# Designing a minibinder against a Bacteroidales dihydroneopterin aldolase

A tyrosine on a β-strand, with both its ring and its backbone within a binder's reach, distinguishes this site on 7,8-dihydroneopterin aldolase, a folate biosynthesis enzyme from Bacteroidales.

Target sequence: MVKKQSMTITQSRIHLHDMRFYAYHGVIEQERRVGGEYIVSLCVDADLSRPVVSDSVNDTLNYAELYRVVAKEMSQPSCLLEHVAGRIGQRVLDNFPQVKTLNVRVTKCNPPMGADCKGASVEMTIER

Starting binder, 77 residues: GHSEEDSRAKINFLRALARYAEKRGKNSAERREALKNITEEEREELIEVVVRGYSGSEEMKRELKRLADEKIEYYAQ

This is the structural model for those sequences.
């Protein structure tokens, strides 16, 4: 019997790129009342070895559930981007036990009439 | 309500307002000036384009008009 060389996945990640939200974060009263555009990017480290072989949607991490967690946290105002980014990270860890490491970036988008930059971001890598 | 459809309409409006300003100014100061000079008719046209396919058009239209007033006042100062 011939031994077959197999592949080994040593690292795999799921990305949710540039999720767009209208949200009411901020310290300034106008921001809290009127709101603005935010972009969230989430990256979770997950073992994808099983769906690579099975081609079964039931064997992978549910992207829609990840999105819903982020959307829920973005719907609750925080004063600081750090605070909402932390809430997203904690809720993902709470709801997805298979996730050990994640990266979350929350961007508050600048208007073209404001500072000469696209916006300001807080980015965190969070381990269980 | 704060539905995904509502959020998308508000984002699309902010982006339309940004495009309006970008066409009329090459830096932030010129773009602020363009917003100071935006007419009520131009504002209404931006809103109409965004809400055309939106099922709650009358409510969202009122919300977008209020949003436009707040954002233009804040950014054009």
């Amino acid at each position: 019997m011939v031994k077959k060389q197999s592949m080994t996945i040593t690292q795999s990640r799921i990305h949710l790129h540039d999720m767009r939200f209208y949200a009411y974060h901020g310290v300034i009263e106008q921001e809290r009342r009127v709101g603005g555009e935010y972009i969230v990017s989430l990256c979770v480290d997950a073992d994808l070895s099983r769906p690579v072989v099975s081609d079964s949607v039931n064997d992978t991490l549910n992207y829609a559930e990840l999105y819903r967690v982020v959307a829920k946290e973005m719907s609750q105002p925080s004063c600081l981007l750090e605070h909402v980014a932390g809430r997203i990270g904690q809720r993902v860890l709470d709801n997805f036990p298979q996730v050990k490491t994640l990266n979350v970036r929350v961007t508050k988008c600048n208007p073209p009439m404001g500072a000469d930059c696209k916006g300001a971001s807080v980015e965190m890598t969070i381990e269980r | 309500g704060h539905s995904e459809e509502d959020s998308r309409a508000k984002i699309n409006f902010l982006r339309a307002l940004a495009r309006y300003a970008e066409k009329r100014g090459k830096n932030s100061a010129e773009r602020r000036e363009a917003l100071k000079n935006i007419t009520e008719e131009e504002r209404e046209e931006l809103i109409e384009v965004v809400v055309r396919g939106y099922s709650g058009s009358e409510e969202m239209k009122r919300e977008l008009k209020r949003l436009a007033d707040e954002k233009i006042e804040y950014y054009a100062q």

That tyrosine is target Y22. Binder helix 1 lies along its strand, helix 2 meets the target's P111–P112–M113 loop, and helix 4 reaches target Q30, R33 and V34.

All structures and binding effects here are computed by a model, not measured. Mutations are always in the binder, and each mutant is compared with the baseline, the best design so far.

## The charged pairs

R15M+E22A+L35Q+L67N sharply decreases predicted affinity. In the baseline, binder R15 forms a salt bridge with target E37, while E22, L35 and L67 touch target P112, M113 and Y22, respectively. The mutant has no reliable modelled pose. Making both leucines polar may sacrifice hydrophobic packing, but no mutation is isolated.

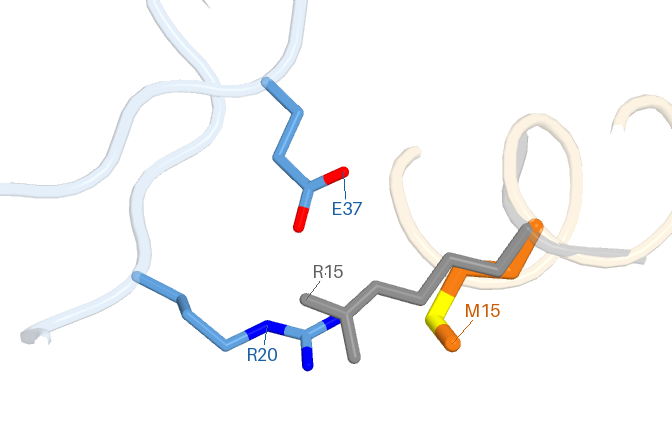
R15M near target R20 and E37, with the old side chain gray, the new one orange and target residues blue. The close-ups each come from a single predicted structure, whose polar contacts are dashed; some don't hold up in repeat predictions, and the text doesn't count them.

R15G+E70Q is predicted to be neutral, so the baseline stands. Glycine gives up both the attraction to target E37 and an unfavorable approach to target R20, which may cancel. On helix 4, glutamine loses the salt bridge to target R33 but still touches target V34.

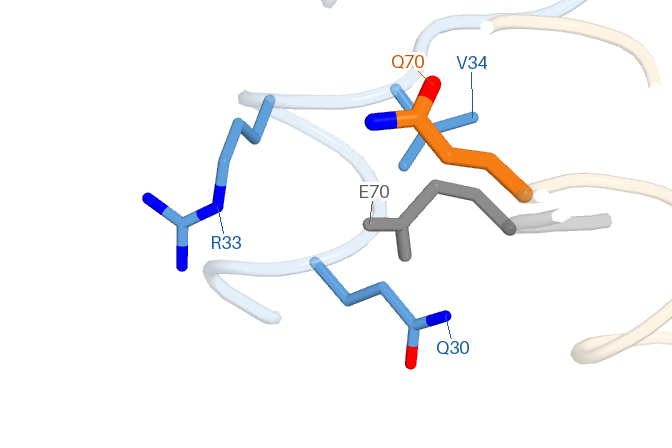
E70Q with target Q30, R33 and V34.

## Along helix 1

With E4L+A18H, predicted affinity increases, and both mutations enter the baseline. Binder L4 still rests against target Y67, without glutamate's hydrogen bond. Binder H18 reaches target P111 as well as P112. Leucine suits an aromatic face and histidine suits proline rings, so either could be responsible.

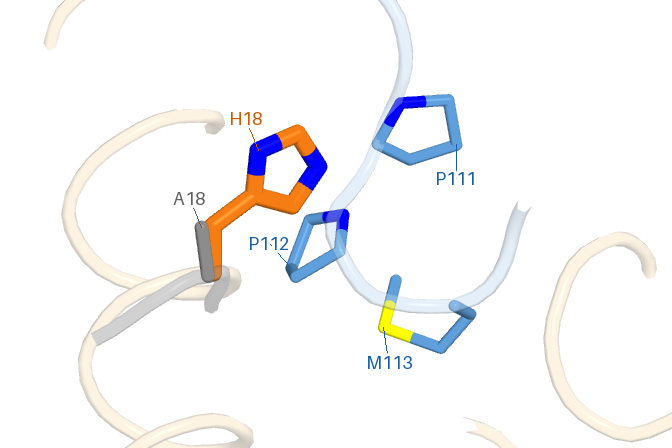
A18H with target P111, P112 and M113.

S7N leaves predicted affinity essentially unchanged and is not kept. Serine hydrogen-bonds to the backbone of target Y22, whereas asparagine only grazes that residue here.

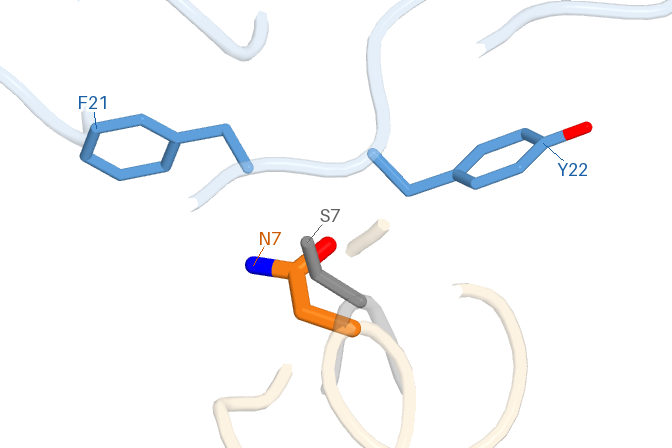
S7N with target F21 and Y22.

The predicted effect of L14Y+E22K is negative. Leucine's light contact with target Y22 and E37 gives way to broader tyrosine packing and a hydrogen bond to the target N110 backbone. Lysine trades target P112 for a salt bridge with target D116. However, binder L4 leaves target Y67 and binder S7 loses its hydrogen bond, suggesting that local gains displace the start of the helix.

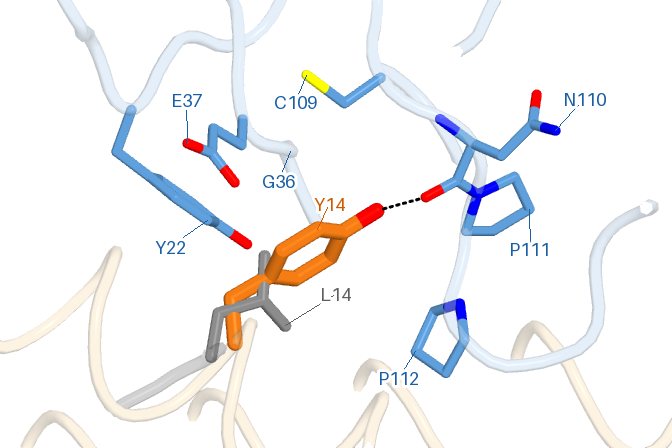
L14Y with target Y22, G36, E37 and C109–P112.

## The Y22 strand and the M113 loop

K10Y+S28D is predicted to be strongly deleterious. Binder K10 normally lies against target Y22 and hydrogen-bonds to target Y24, while binder S28 touches target M113. No dependable pose emerges for the mutant. Tyrosine may fit poorly in place of flexible lysine, or aspartate may be ill suited to a nonpolar methionine.

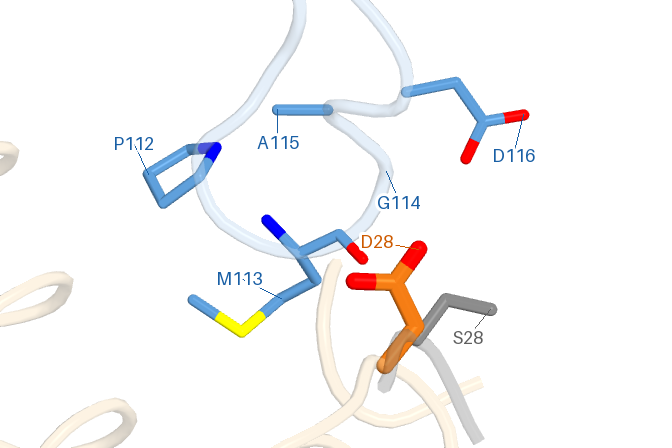
S28D beside target residues P112–D116.

H2Y+S28A increases predicted affinity and becomes the baseline. In the N-terminal loop, tyrosine retains histidine's contact with target S75 and its hydrogen bond to the target Y22 backbone. Alanine still touches target M113. The visible gain is nearby, where binder L4 now meets target F21 and A71, perhaps reflecting a better seated N-terminus.

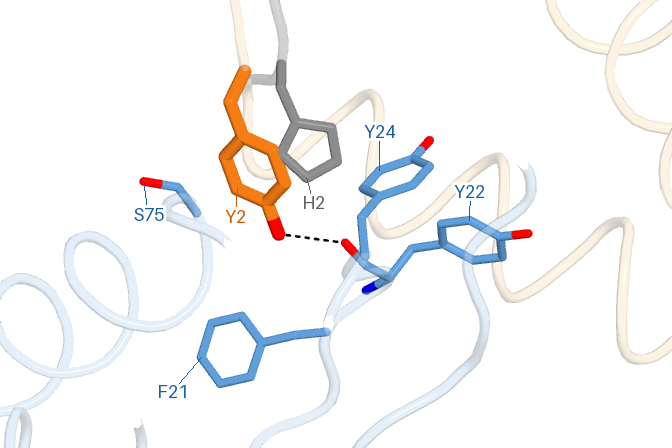
H2Y with target F21, Y22, Y24 and S75.

Predicted affinity decreases steeply with E70L. Leucine keeps the contact with target V34 but cannot pair with target R33. Far away, binder Y2 loses its contacts with target Y22 and S75. Since the mutant containing E70Q tolerates losing the same salt bridge, a wider shift in pose may be the better explanation.

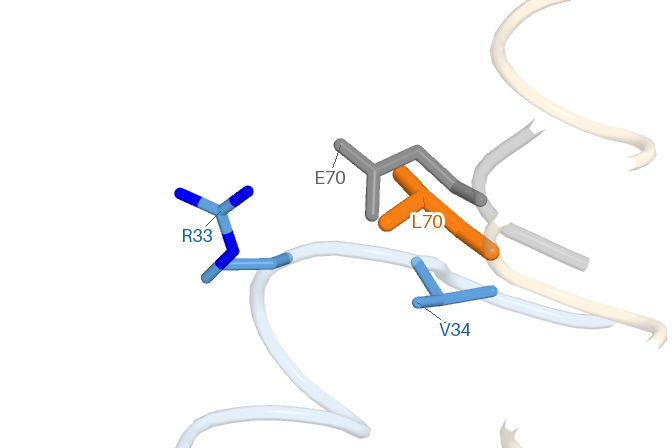
E70L with target R33 and V34.

For A28P+R31Q, on helix 2, the predicted effect is negative. Both positions still touch target M113, but glutamine loses arginine's packing against target P112 and its hydrogen bond to that backbone. The shorter reach may be costly, and proline may also disturb the helix.

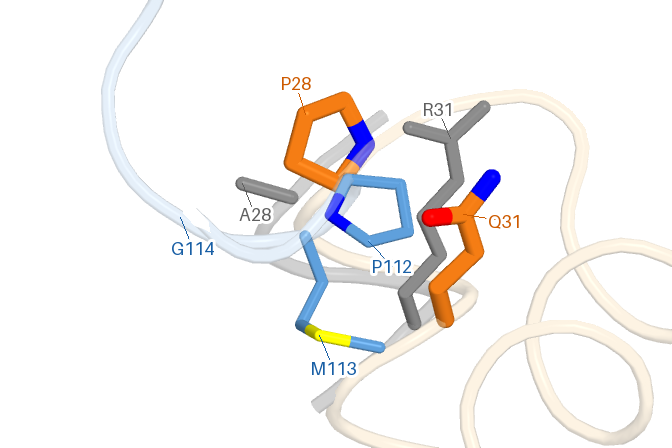
R31Q and A28P with target P112, M113 and G114.

S7N, now on the baseline carrying Y2 and A28, is predicted to be beneficial and is kept. Where serine bonds to the target Y22 backbone, asparagine bonds to the backbones of both target R20 and Y22 and touches F21. Binder Y2 moves to pack against target F21 and A71 and hydrogen-bond to target Y67. The earlier neutral result suggests that asparagine's value depends on its surroundings.

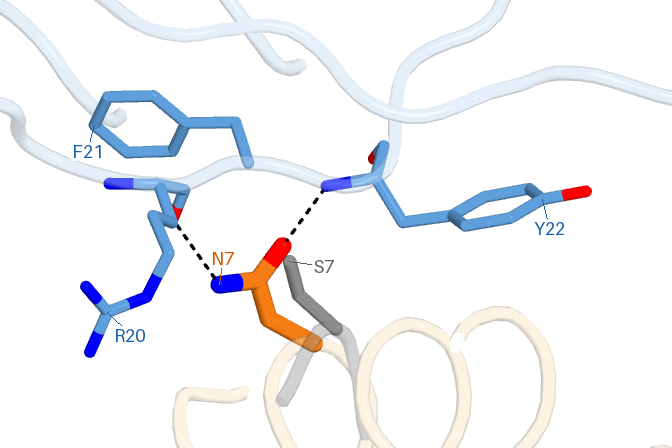
S7N with target R20, F21 and Y22.

Y75K causes a large decrease in predicted affinity. At the end of helix 4, tyrosine covers target P111 and M113, whereas lysine reaches only M113. A narrow, charged side chain is probably a poor substitute for a ring on this nonpolar surface.

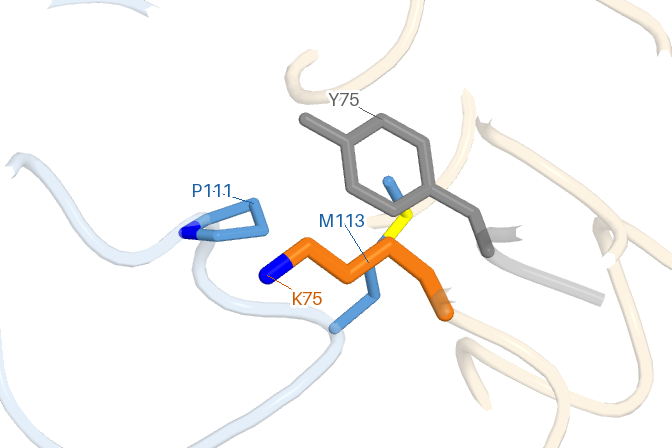
Y75K with target P111 and M113.

N7M has a strongly negative predicted effect. Methionine packs against target F21 and Y22 but cannot reproduce the amide's hydrogen bonds to the strand, and binder Y2 loses target Y67 and A71. This position appears to need a partner for polar backbone groups more than added hydrophobic surface.

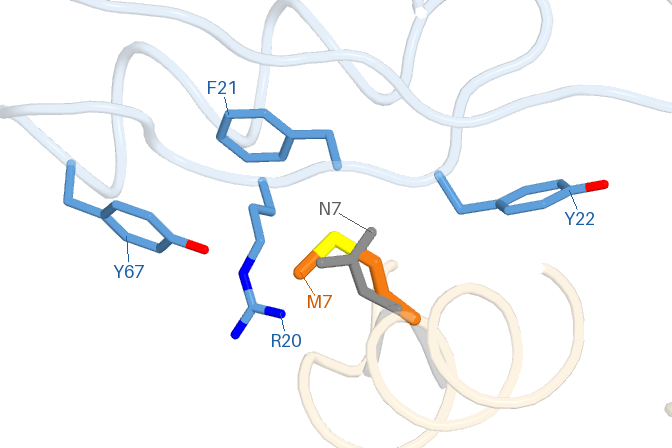
N7M with target R20, F21, Y22 and Y67.

A28S+Y75L greatly decreases predicted affinity. Serine touches target D116 instead of M113. Leucine loses tyrosine's packing on target P111 and M113, leaving a backbone-to-backbone hydrogen bond with M113. Binder N7 also loses its bond to target R20, so the disturbance seems to extend beyond the loop.

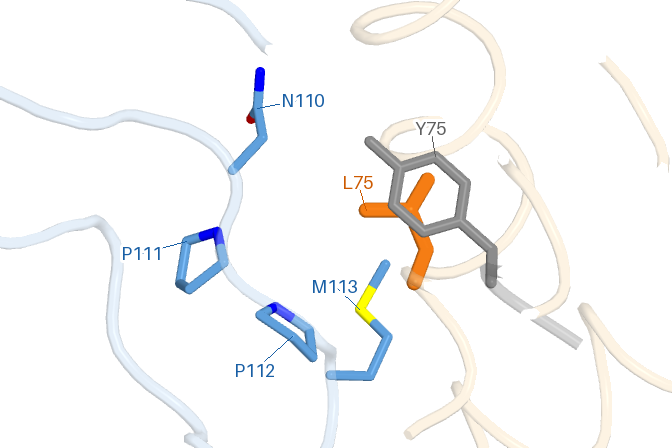
Y75L beside target residues N110–M113.

## Across the whole interface

Y2W+E22N+E70L+Y74F is predicted to be neutral and is not adopted. Tryptophan loses the hydrogen bond to target Y67 but adds contact with target S75. Asparagine still touches target P112, leucine again drops the salt bridge to target R33, and phenylalanine reaches target V34 as well as Q30. Added aromatic packing may compensate for E70L, or the newer baseline may tolerate it better.

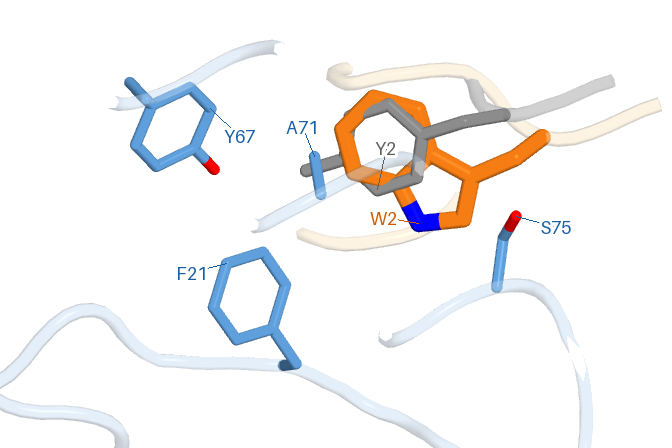
Y2W with target F21, Y67, A71 and S75.

With I11Q+Y75L, predicted affinity falls markedly. On helix 1, glutamine preserves isoleucine's contacts with target R20, F21 and Y22 and adds a hydrogen bond to the R20 backbone. Leucine touches target P111 and M113, as tyrosine does. These local contacts do not explain the decrease, although binder Y2 loses its hold on target F21, Y67 and A71.

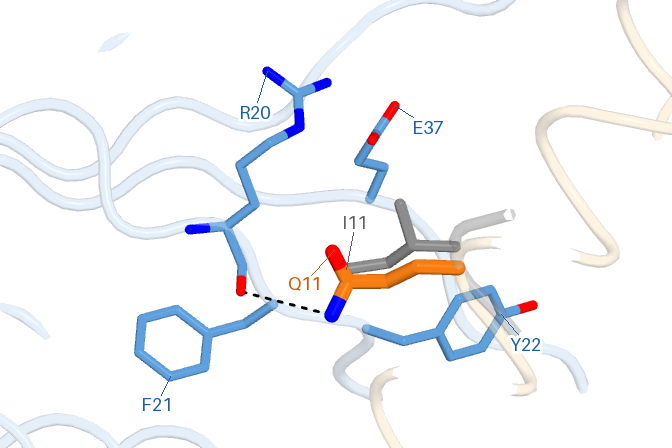
I11Q with target R20, F21, Y22 and E37.

The predicted effect of K10V+L14N is strongly negative, and the model finds no trustworthy pose. Baseline K10 and L14 both pack against target Y22. Valine cannot make lysine's hydrogen bond to target Y24, and asparagine is less hydrophobic than leucine. Both also favor helices less, so several causes are plausible.

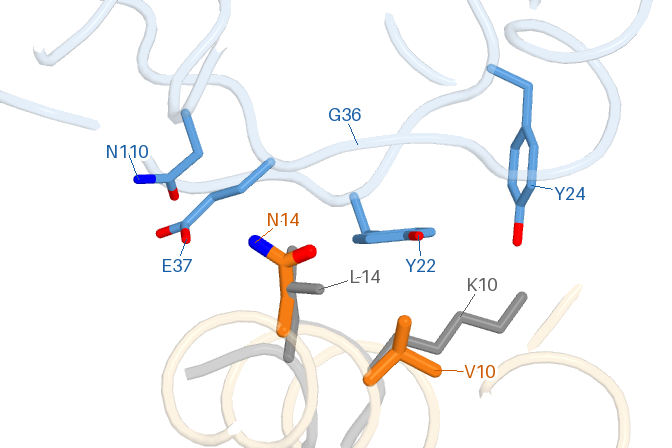
L14N and K10V with target Y22, Y24, G36, E37 and N110.

R15D+A28G+L35I+E70R increases predicted affinity, and the whole set is kept. Aspartate reverses the pairing at position 15, forming a salt bridge with target R20 while approaching the like charge of target E37. Glycine only brushes the target loop, and isoleucine maintains leucine's contact with target M113. Arginine packs against target R33, replacing a salt bridge with neighboring positive charges. These mixed changes do not identify the source of the gain.

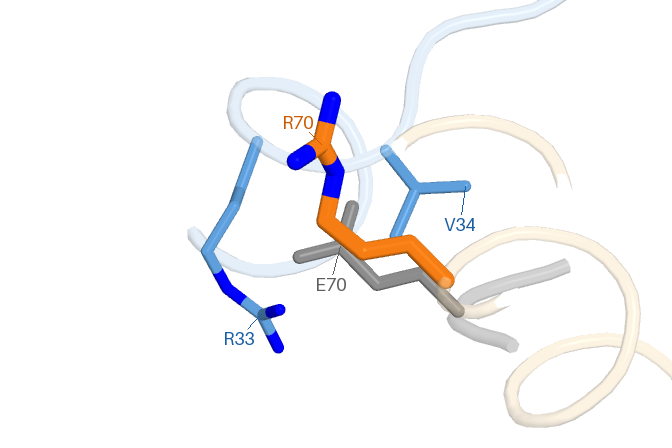
E70R with target R33 and V34.

## What the target asks of a binder

This last mutant is the best overall. It carries H2Y+E4L+S7N+R15D+A18H+A28G+L35I+E70R, with a confidently modelled interface and predicted affinity far above that of the starting design.

Final sequence: GYSLEDNRAKINFLDALHRYAEKRGKNGAERREAIKNITEEEREELIEVVVRGYSGSEEMKRELKRLADRKIEYYAQ

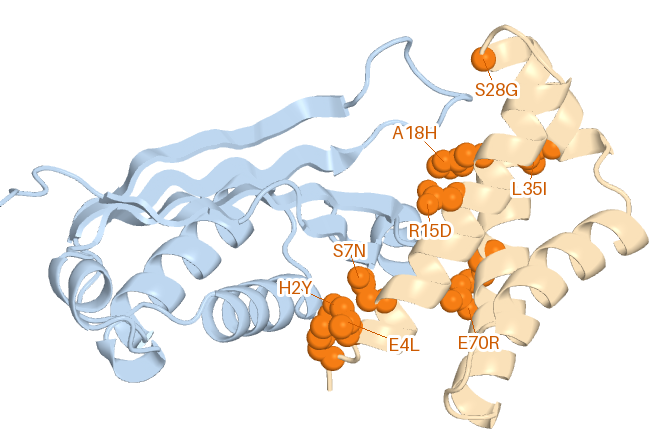
The final complex, with the target pale blue, the binder pale orange and side chains that differ from the start as orange spheres.

Along the target's R20–Y22 strand, the predictions favor a polar side chain at binder position 7, best seen with asparagine alongside Y2. Binder K10, I11, L14 and L67 surround target Y22. Mutants replacing them all fare worse, though each also carries other mutations. Near target F21, Y67 and A71, the favored designs have an aromatic residue at binder position 2 and leucine at 4.

At the target's P111–M113 loop, the predictions favor binder Y75, supported by H18, the backbone-binding R31 and R32, a hydrophobic residue at 35 and a small one at 28. Of these, only position 75 is tested alone. Binder positions 15 and 70 accept either charge in suitable combinations, so their original salt bridges appear dispensable.

The predictions argue against methionine at binder position 7, against replacing Y75 with lysine or probably leucine, and against E70L without accompanying mutations. They also discourage gaining local contacts at the expense of the binder's N-terminal hold on the target.